The target was a Knr4/Smi1-like domain-containing protein from Bacteroidota.

Target sequence: MKNIDKNAAPSSEEIEIFLKQVDFILPDGFISFFKETNGADISTDENYILLWALTDMMDMNKDYKVQDYAPEFFIFGSDGGNTALAIEKITGDIYEMPFIGMSNDAAIFKNNSFKEFIEDI

Starting minibinder sequence: MKIKLSESEKRFLKNLLKLVEEGLKQGVPEEIIAKLAQLELRARHGDKFKFRAEKEGDEVIVYIEEIEKLR

Modelled complex:
Amino acid sequence: MKNIDKNAAPSSEEIEIFLKQVDFILPDGFISFFKETNGADISTDENYILLWALTDMMDMNKDYKVQDYAPEFFIFGSDGGNTALAIEKITGDIYEMPFIGMSNDAAIFKNNSFKEFIEDI
Amino acid sequence: MKIKLSESEKRFLKNLLKLVEEGLKQGVPEEIIAKLAQLELRARHGDKFKFRAEKEGDEVIVYIEEIEKLR
Repeated sequence: MKNIDKNAAPSSEEIEIFLKQVDFILPDGFISFFKETNGADISTDENYILLWALTDMMDMNKDYKVQDYAPEFFIFGSDGGNTALAIEKITGDIYEMPFIGMSNDAAIFKNNSFKEFIEDI
Repeated sequence: MKIKLSESEKRFLKNLLKLVEEGLKQGVPEEIIAKLAQLELRARHGDKFKFRAEKEGDEVIVYIEEIEKLR
């Protein structure tokens, strides 16, 4: 059973600011998802996923120093703990990686589609 | 606990505690663990509650502050 608690949608201006800051091609379905919700909690019987607010993602990547530790990736969420959810910038593929011990080599492939990743939670 | 937590909030907090436990087990400096926990709390509660996490000895203390009303 999947439960999705969505935040209010971001404004079109907030979306434009995000898009101007992104330096890679976002995977299909990413922006269409976040246009409807500025972040979300996704809970199942087995899993918990926190999708970060679109308006916070750039600051969160900066504050986690992702460019320093895992520059091939952009983080968009977590499990609320030590597991980050990331996009590989070159492919658009979805990975998991640890916050403690973050590196490009620590990333584990999860899905080649953002839409399927969300559906399969 | 002074407030009722949703099931998603309980799962979030359980995972947050696992982050702290993993950091302590690996010998990560407590300041780094606290910062990582603060970032997760900020990401979760920008729209609902503000939490702060501080390490005290072998324990993590979570402070709960009510966030101003969502729009």

All structures and binding outcomes described here were computational predictions, and none was measured.

The first mutant, L16H/R44N, was predicted to be strongly deleterious relative to the starting design. In the binder's first helix, His16 kept a backbone hydrogen bond with target Gly80. In the second helix, Asn44 still rested against target Leu50 but lost the arginine's salt bridge to Asp41 and hydrogen bond to Tyr48. The short, neutral side chain at 44 was therefore the likelier cause.

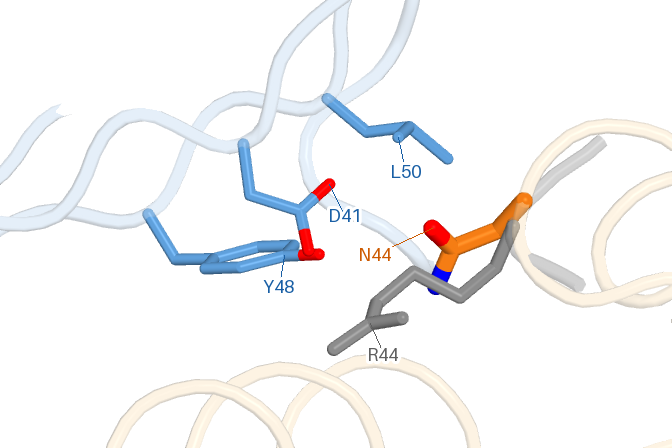
R44N beside target Asp41, Tyr48 and Leu50, with the old side chain in gray, the new one in orange and target residues in blue. Here and below, any dashes link polar atoms that lie close in one sampled model; the text counts only contacts that most of the models share.

L19V/L36M greatly reduced predicted binding. Binder Leu19 had lain against target Gly81, Asn82 and Ile100, and binder Leu36 against Tyr64 and Ile100, so both helices met the same nonpolar residue. The mutant could not be placed reliably on the target, leaving its contacts unknown.

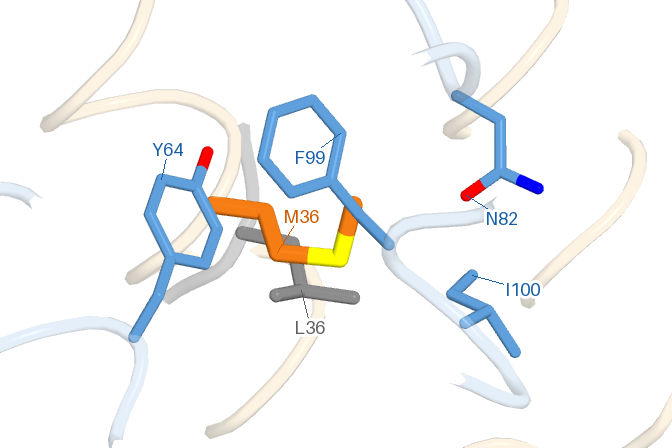
L36M with target Tyr64, Asn82, Phe99 and Ile100.

With R11K/E40Q, predicted binding improved, and this mutant replaced the starting design as the incumbent. Binder Lys11 retained only the arginine's contacts with target Tyr48 and the Thr44 backbone. Binder Gln40 preserved the hydrogen bond to target Ser78 and added others to Tyr64 and the Gly81 backbone. The amide also removed a negative charge near target Asp79, a plausible source of the gain, although neither mutation was tested alone. Elsewhere, binder Glu22 and Gln26 came into contact with target Ile100.

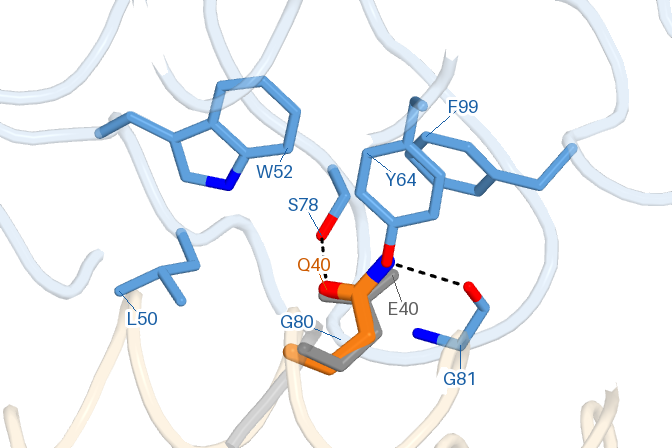
E40Q among target residues including Tyr64, Ser78, Gly80 and Gly81.

K11N/R42M was predicted to be deleterious against this incumbent. Binder Asn11 still touched target Tyr48 but no longer bonded to the Thr44 backbone, while Met42 gave up the salt bridge to target Asp63. Each mutation removed a positive charge facing an acidic surface, and either could have contributed.

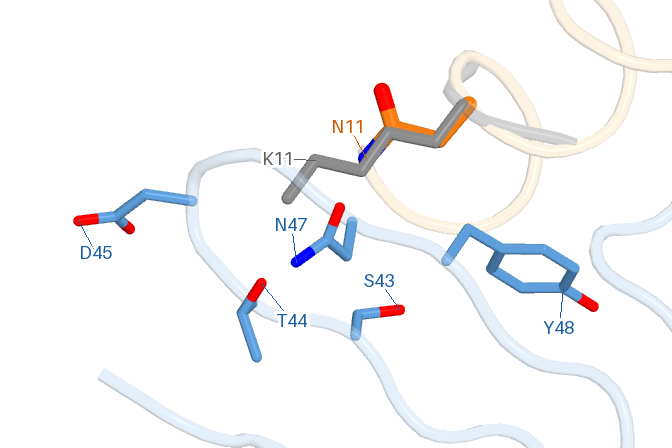
K11N near target Thr44, Asp45 and Tyr48.

For N15D/L39D, predicted binding fell sharply. Binder Asn15 had hydrogen-bonded to the backbone of target Asp79, whereas aspartate found no stable partner. Binder Asp39 exchanged leucine's packing against target Met60, Asp63 and Tyr64 for a hydrogen bond to Tyr64. The binder shifted, and its Ser8 and Lys11 lost contact with target Tyr48. Repulsion between the new carboxylates and the target's aspartates probably played a part.

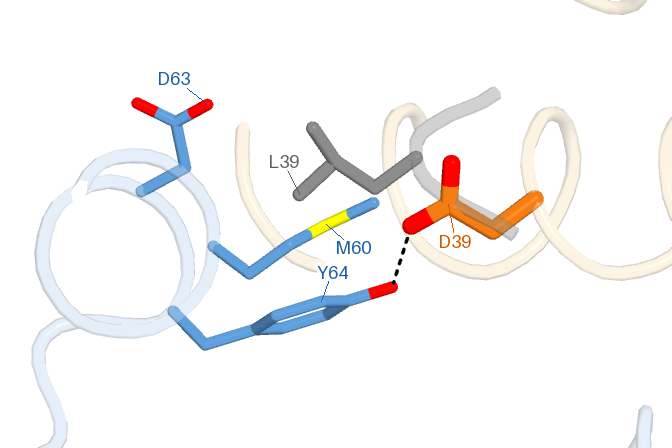
L39D with target Met60, Asp63 and Tyr64.

S8N/R42W reduced predicted binding. Binder Ser8 had simply touched target Tyr48, and Asn8 added hydrogen bonds to Asp5, Asp41, Ser43 and the Asn3 backbone. Binder Trp42, however, lost the salt bridge to target Asp63, and binder Glu22 and Gln26 parted from target Ile100. The new hydrogen bonds apparently did not offset these losses.

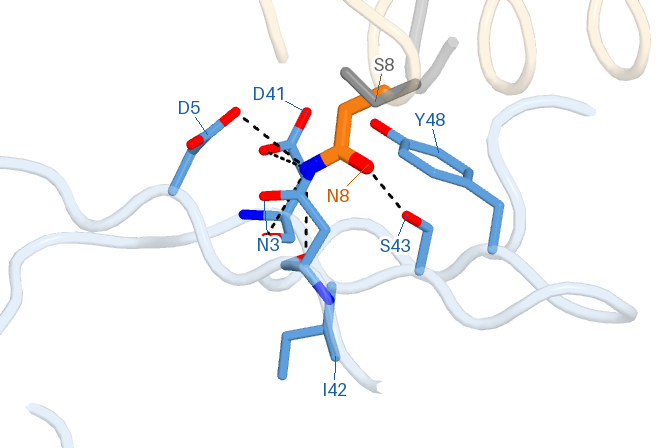
S8N beside target Asn3, Asp5, Asp41, Ser43 and Tyr48.

The prediction for Q26V/L39V was strongly deleterious. Binder Val26 only grazed target Ile100, where glutamine had packed, and binder Glu22 lost that contact too. Val39 kept the leucine's target neighbours, Met60, Asp63 and Tyr64. A shorter, β-branched residue may have fitted less snugly or destabilized the helices, but the contacts alone did not explain so large an effect.

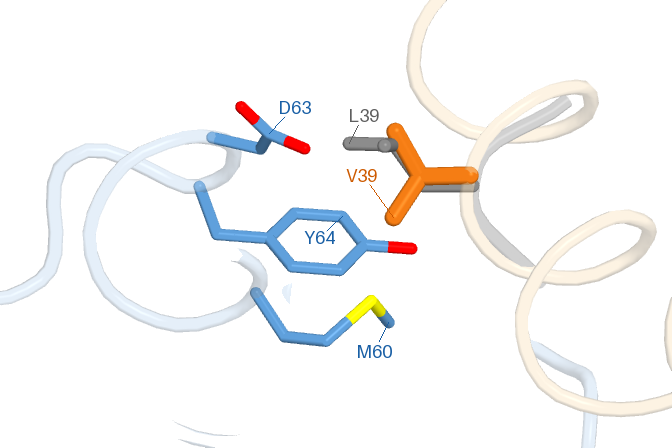
L39V with target Met60, Asp63 and Tyr64.

L16A/R44W left predicted binding much reduced. Binder position 16 made only glancing contact with target Gly80 and Gly81 before and after. Binder Trp44 maintained a hydrogen bond to target Tyr48 and packing against Leu50, but could not form the salt bridge to Asp41. Together with the earlier asparagine, this suggested that the charge of Arg44 mattered.

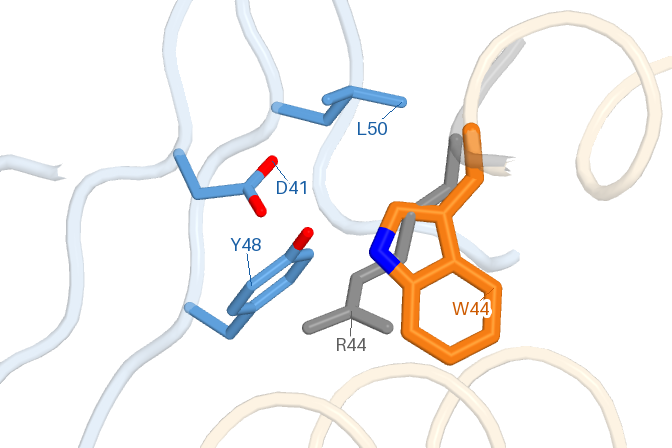
R44W beside target Asp41, Tyr48 and Leu50.

S8R/L19A was predicted to be deleterious. Binder Arg8 traded the serine's contact with target Tyr48 for others, including a salt bridge to Asp5 and a hydrogen bond to Asn3. Binder Ala19 still met target Gly81 and Asn82 but fell short of Ile100, which also lost binder Glu22 and Gln26. Uncovering this nonpolar side chain may have cost more than the added polar contacts returned.

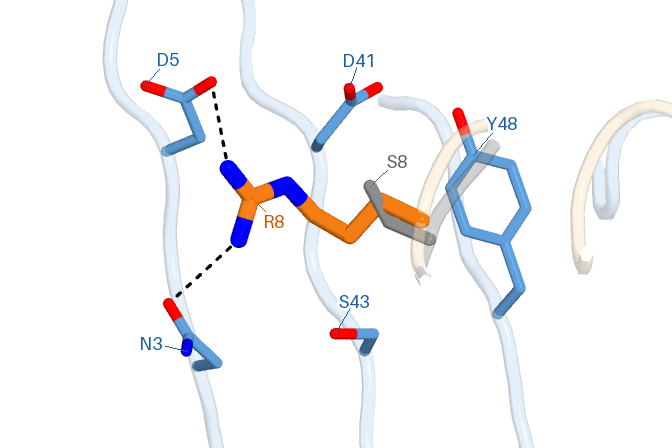
S8R with target Asn3, Asp5, Asp41, Ser43 and Tyr48.

In L16A/L39R, predicted binding was greatly reduced. Binder position 16 again remained marginal. Binder Arg39 formed salt bridges to target Asp59 and Asp63 but no longer packed against Tyr64. Nearby, binder Gln40, Arg42 and Ala43 lost their respective contacts with target Tyr64, Asp63 and Trp52. A complementary charge thus seemed a poor substitute for leucine's fit.

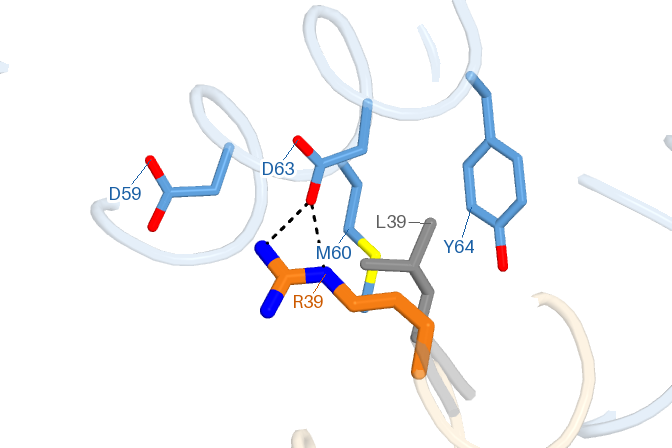
L39R beside target Asp59, Met60, Asp63 and Tyr64.

L39Q/Q40K had a strongly deleterious predicted effect. No dependable binding arrangement emerged, so any explanation was tentative. The mutations made binder position 39 polar where it had covered target Met60 and Tyr64, and removed the amide at 40 that had bonded to target Tyr64, Ser78 and Gly81.

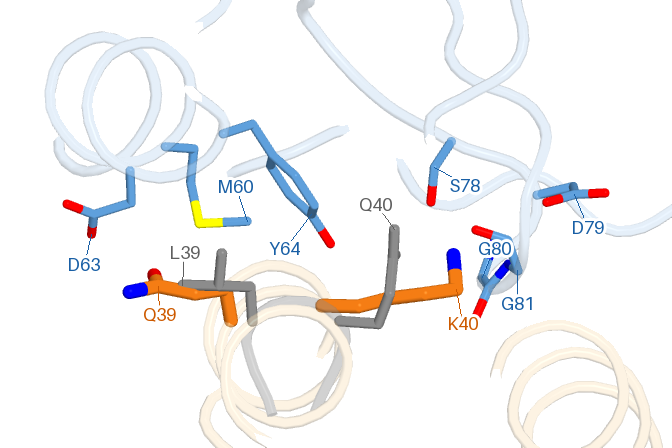
L39Q/Q40K laid onto the incumbent's pose, with target Met60, Tyr64, Ser78, Asp79 and Gly81.

K11G/F12T reduced predicted binding severely. Binder Lys11 had engaged target Thr44 and Tyr48, and the Phe12 ring had lain against target Tyr48 and Gly80. Neither smaller replacement held a stable contact. Lost packing around the tyrosine was a likely cause, and glycine may also have loosened the first helix.

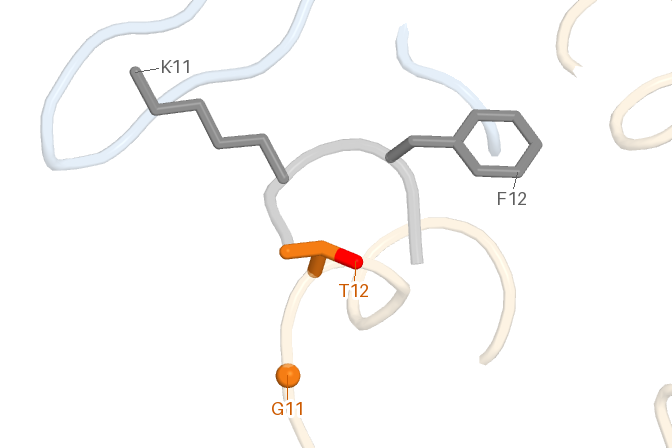
K11G/F12T with the old binder laid onto the new pose and no target residue close enough to draw.

K35R/E68S was predicted to be beneficial and became the incumbent. Neither binder position 35, in the second helix, nor 68, in a loop, contacted the target consistently before or after mutation. Binder Gln26 lost its packing against target Ile100, and the contacts offered no explanation for the improvement.

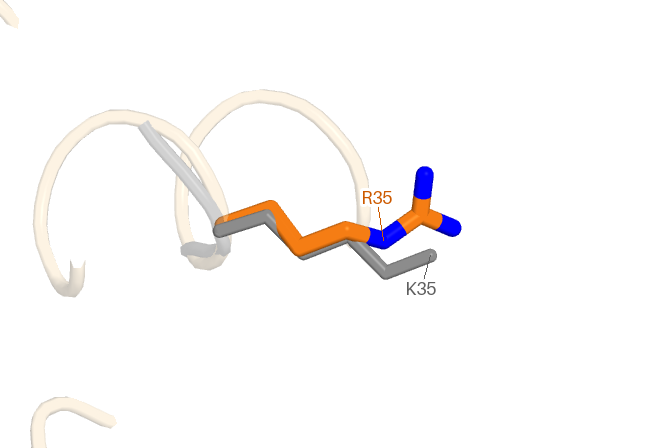
K35R, with no target residue close enough to draw.

With F12V/R44G, predicted binding dropped far below that of the new incumbent. Binder Val12 kept contact with target Tyr48 but lost Gly80. Binder Gly44 surrendered the bonds to target Asp41 and Tyr48 and scarcely reached Leu50, and the salt bridge from binder Arg42 to target Asp63 also disappeared. The reach of either original side chain may have been needed.

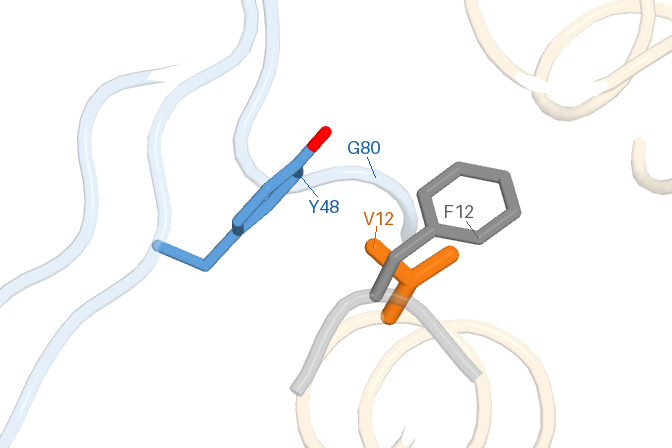
F12V beside target Tyr48 and Gly80.

K11L/R42N was predicted to be highly deleterious. Binder Leu11 preserved packing against target Tyr48, but its side chain could not donate a hydrogen bond to the Thr44 backbone. Binder Asn42 lost the salt bridges that the incumbent's arginine made to target Asp56 and Asp63. As with K11N/R42M, the result pointed to a need for a long, basic residue at one or both positions.

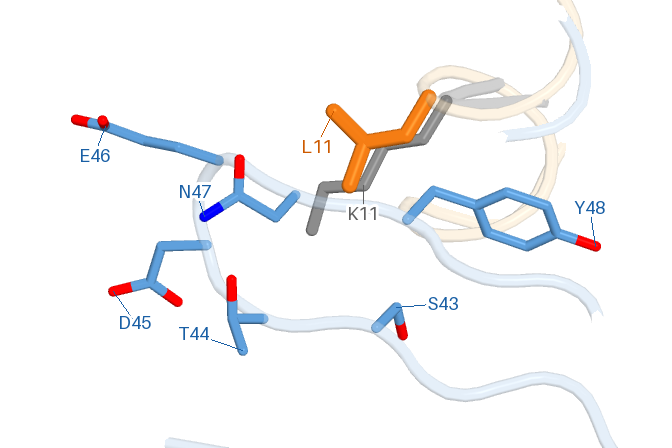
K11L alongside the target segment from Ser43 to Tyr48.

Q26R/L36M left predicted binding essentially unchanged, and the incumbent was retained. Binder Arg26 packed against target Ile100, which glutamine had only brushed. Binder Met36 kept the leucine's contacts with target Tyr64 and Ile100 and added Phe99, while binder Gln40 lost its bond to target Gly81. This tolerance of methionine hinted that L19V had been the costlier part of L19V/L36M, although the backgrounds differed.

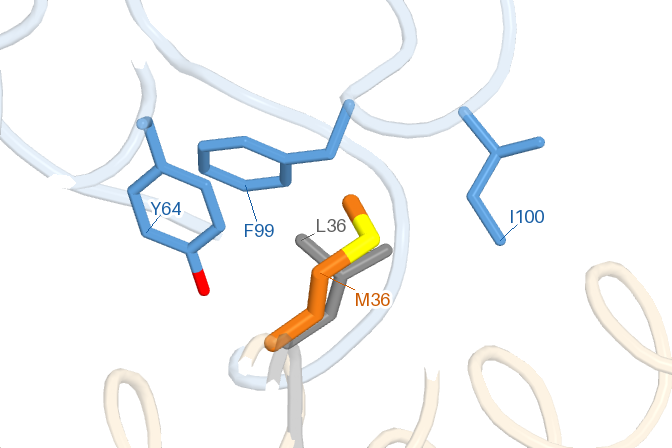
L36M with target Tyr64, Phe99 and Ile100.

The best design overall carried R11K/K35R/E40Q/E68S. Its interface was modelled with confidence, and its predicted binding was greatly improved over the start.

Final minibinder sequence: MKIKLSESEKKFLKNLLKLVEEGLKQGVPEEIIARLAQLQLRARHGDKFKFRAEKEGDEVIVYIEEISKLR

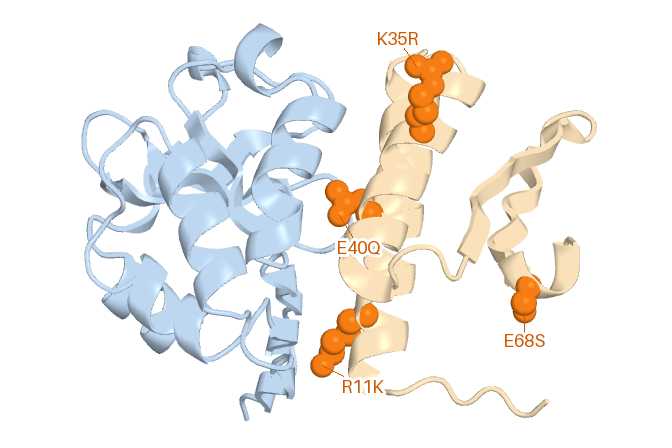
The final complex, with the target in pale blue, the binder in pale orange and side chains that differ from the start as orange spheres.

Since every mutant carried paired mutations, preferences at single positions remained inferences. On the binder's first helix, the predictions favored Lys11 reaching the target Thr44 backbone, aromatic Phe12 against target Tyr48 and Gly80, and Leu19 extending to target Ile100. On the second, they favored leucine or methionine at 36 and leucine at 39 around target Tyr64, and a neutral, hydrogen-bonding glutamine at 40 near target Ser78 and Asp79. Arginines were favored at 42, facing target Asp56 and Asp63, and at 44, facing target Asp41. The predictions disfavored acidic residues beside the target's aspartates, polar or charged residues at 39, and shortening of the main packing side chains. Extra polar contacts, such as those from binder position 8, did not improve predicted binding when established packing or salt bridges were lost alongside them.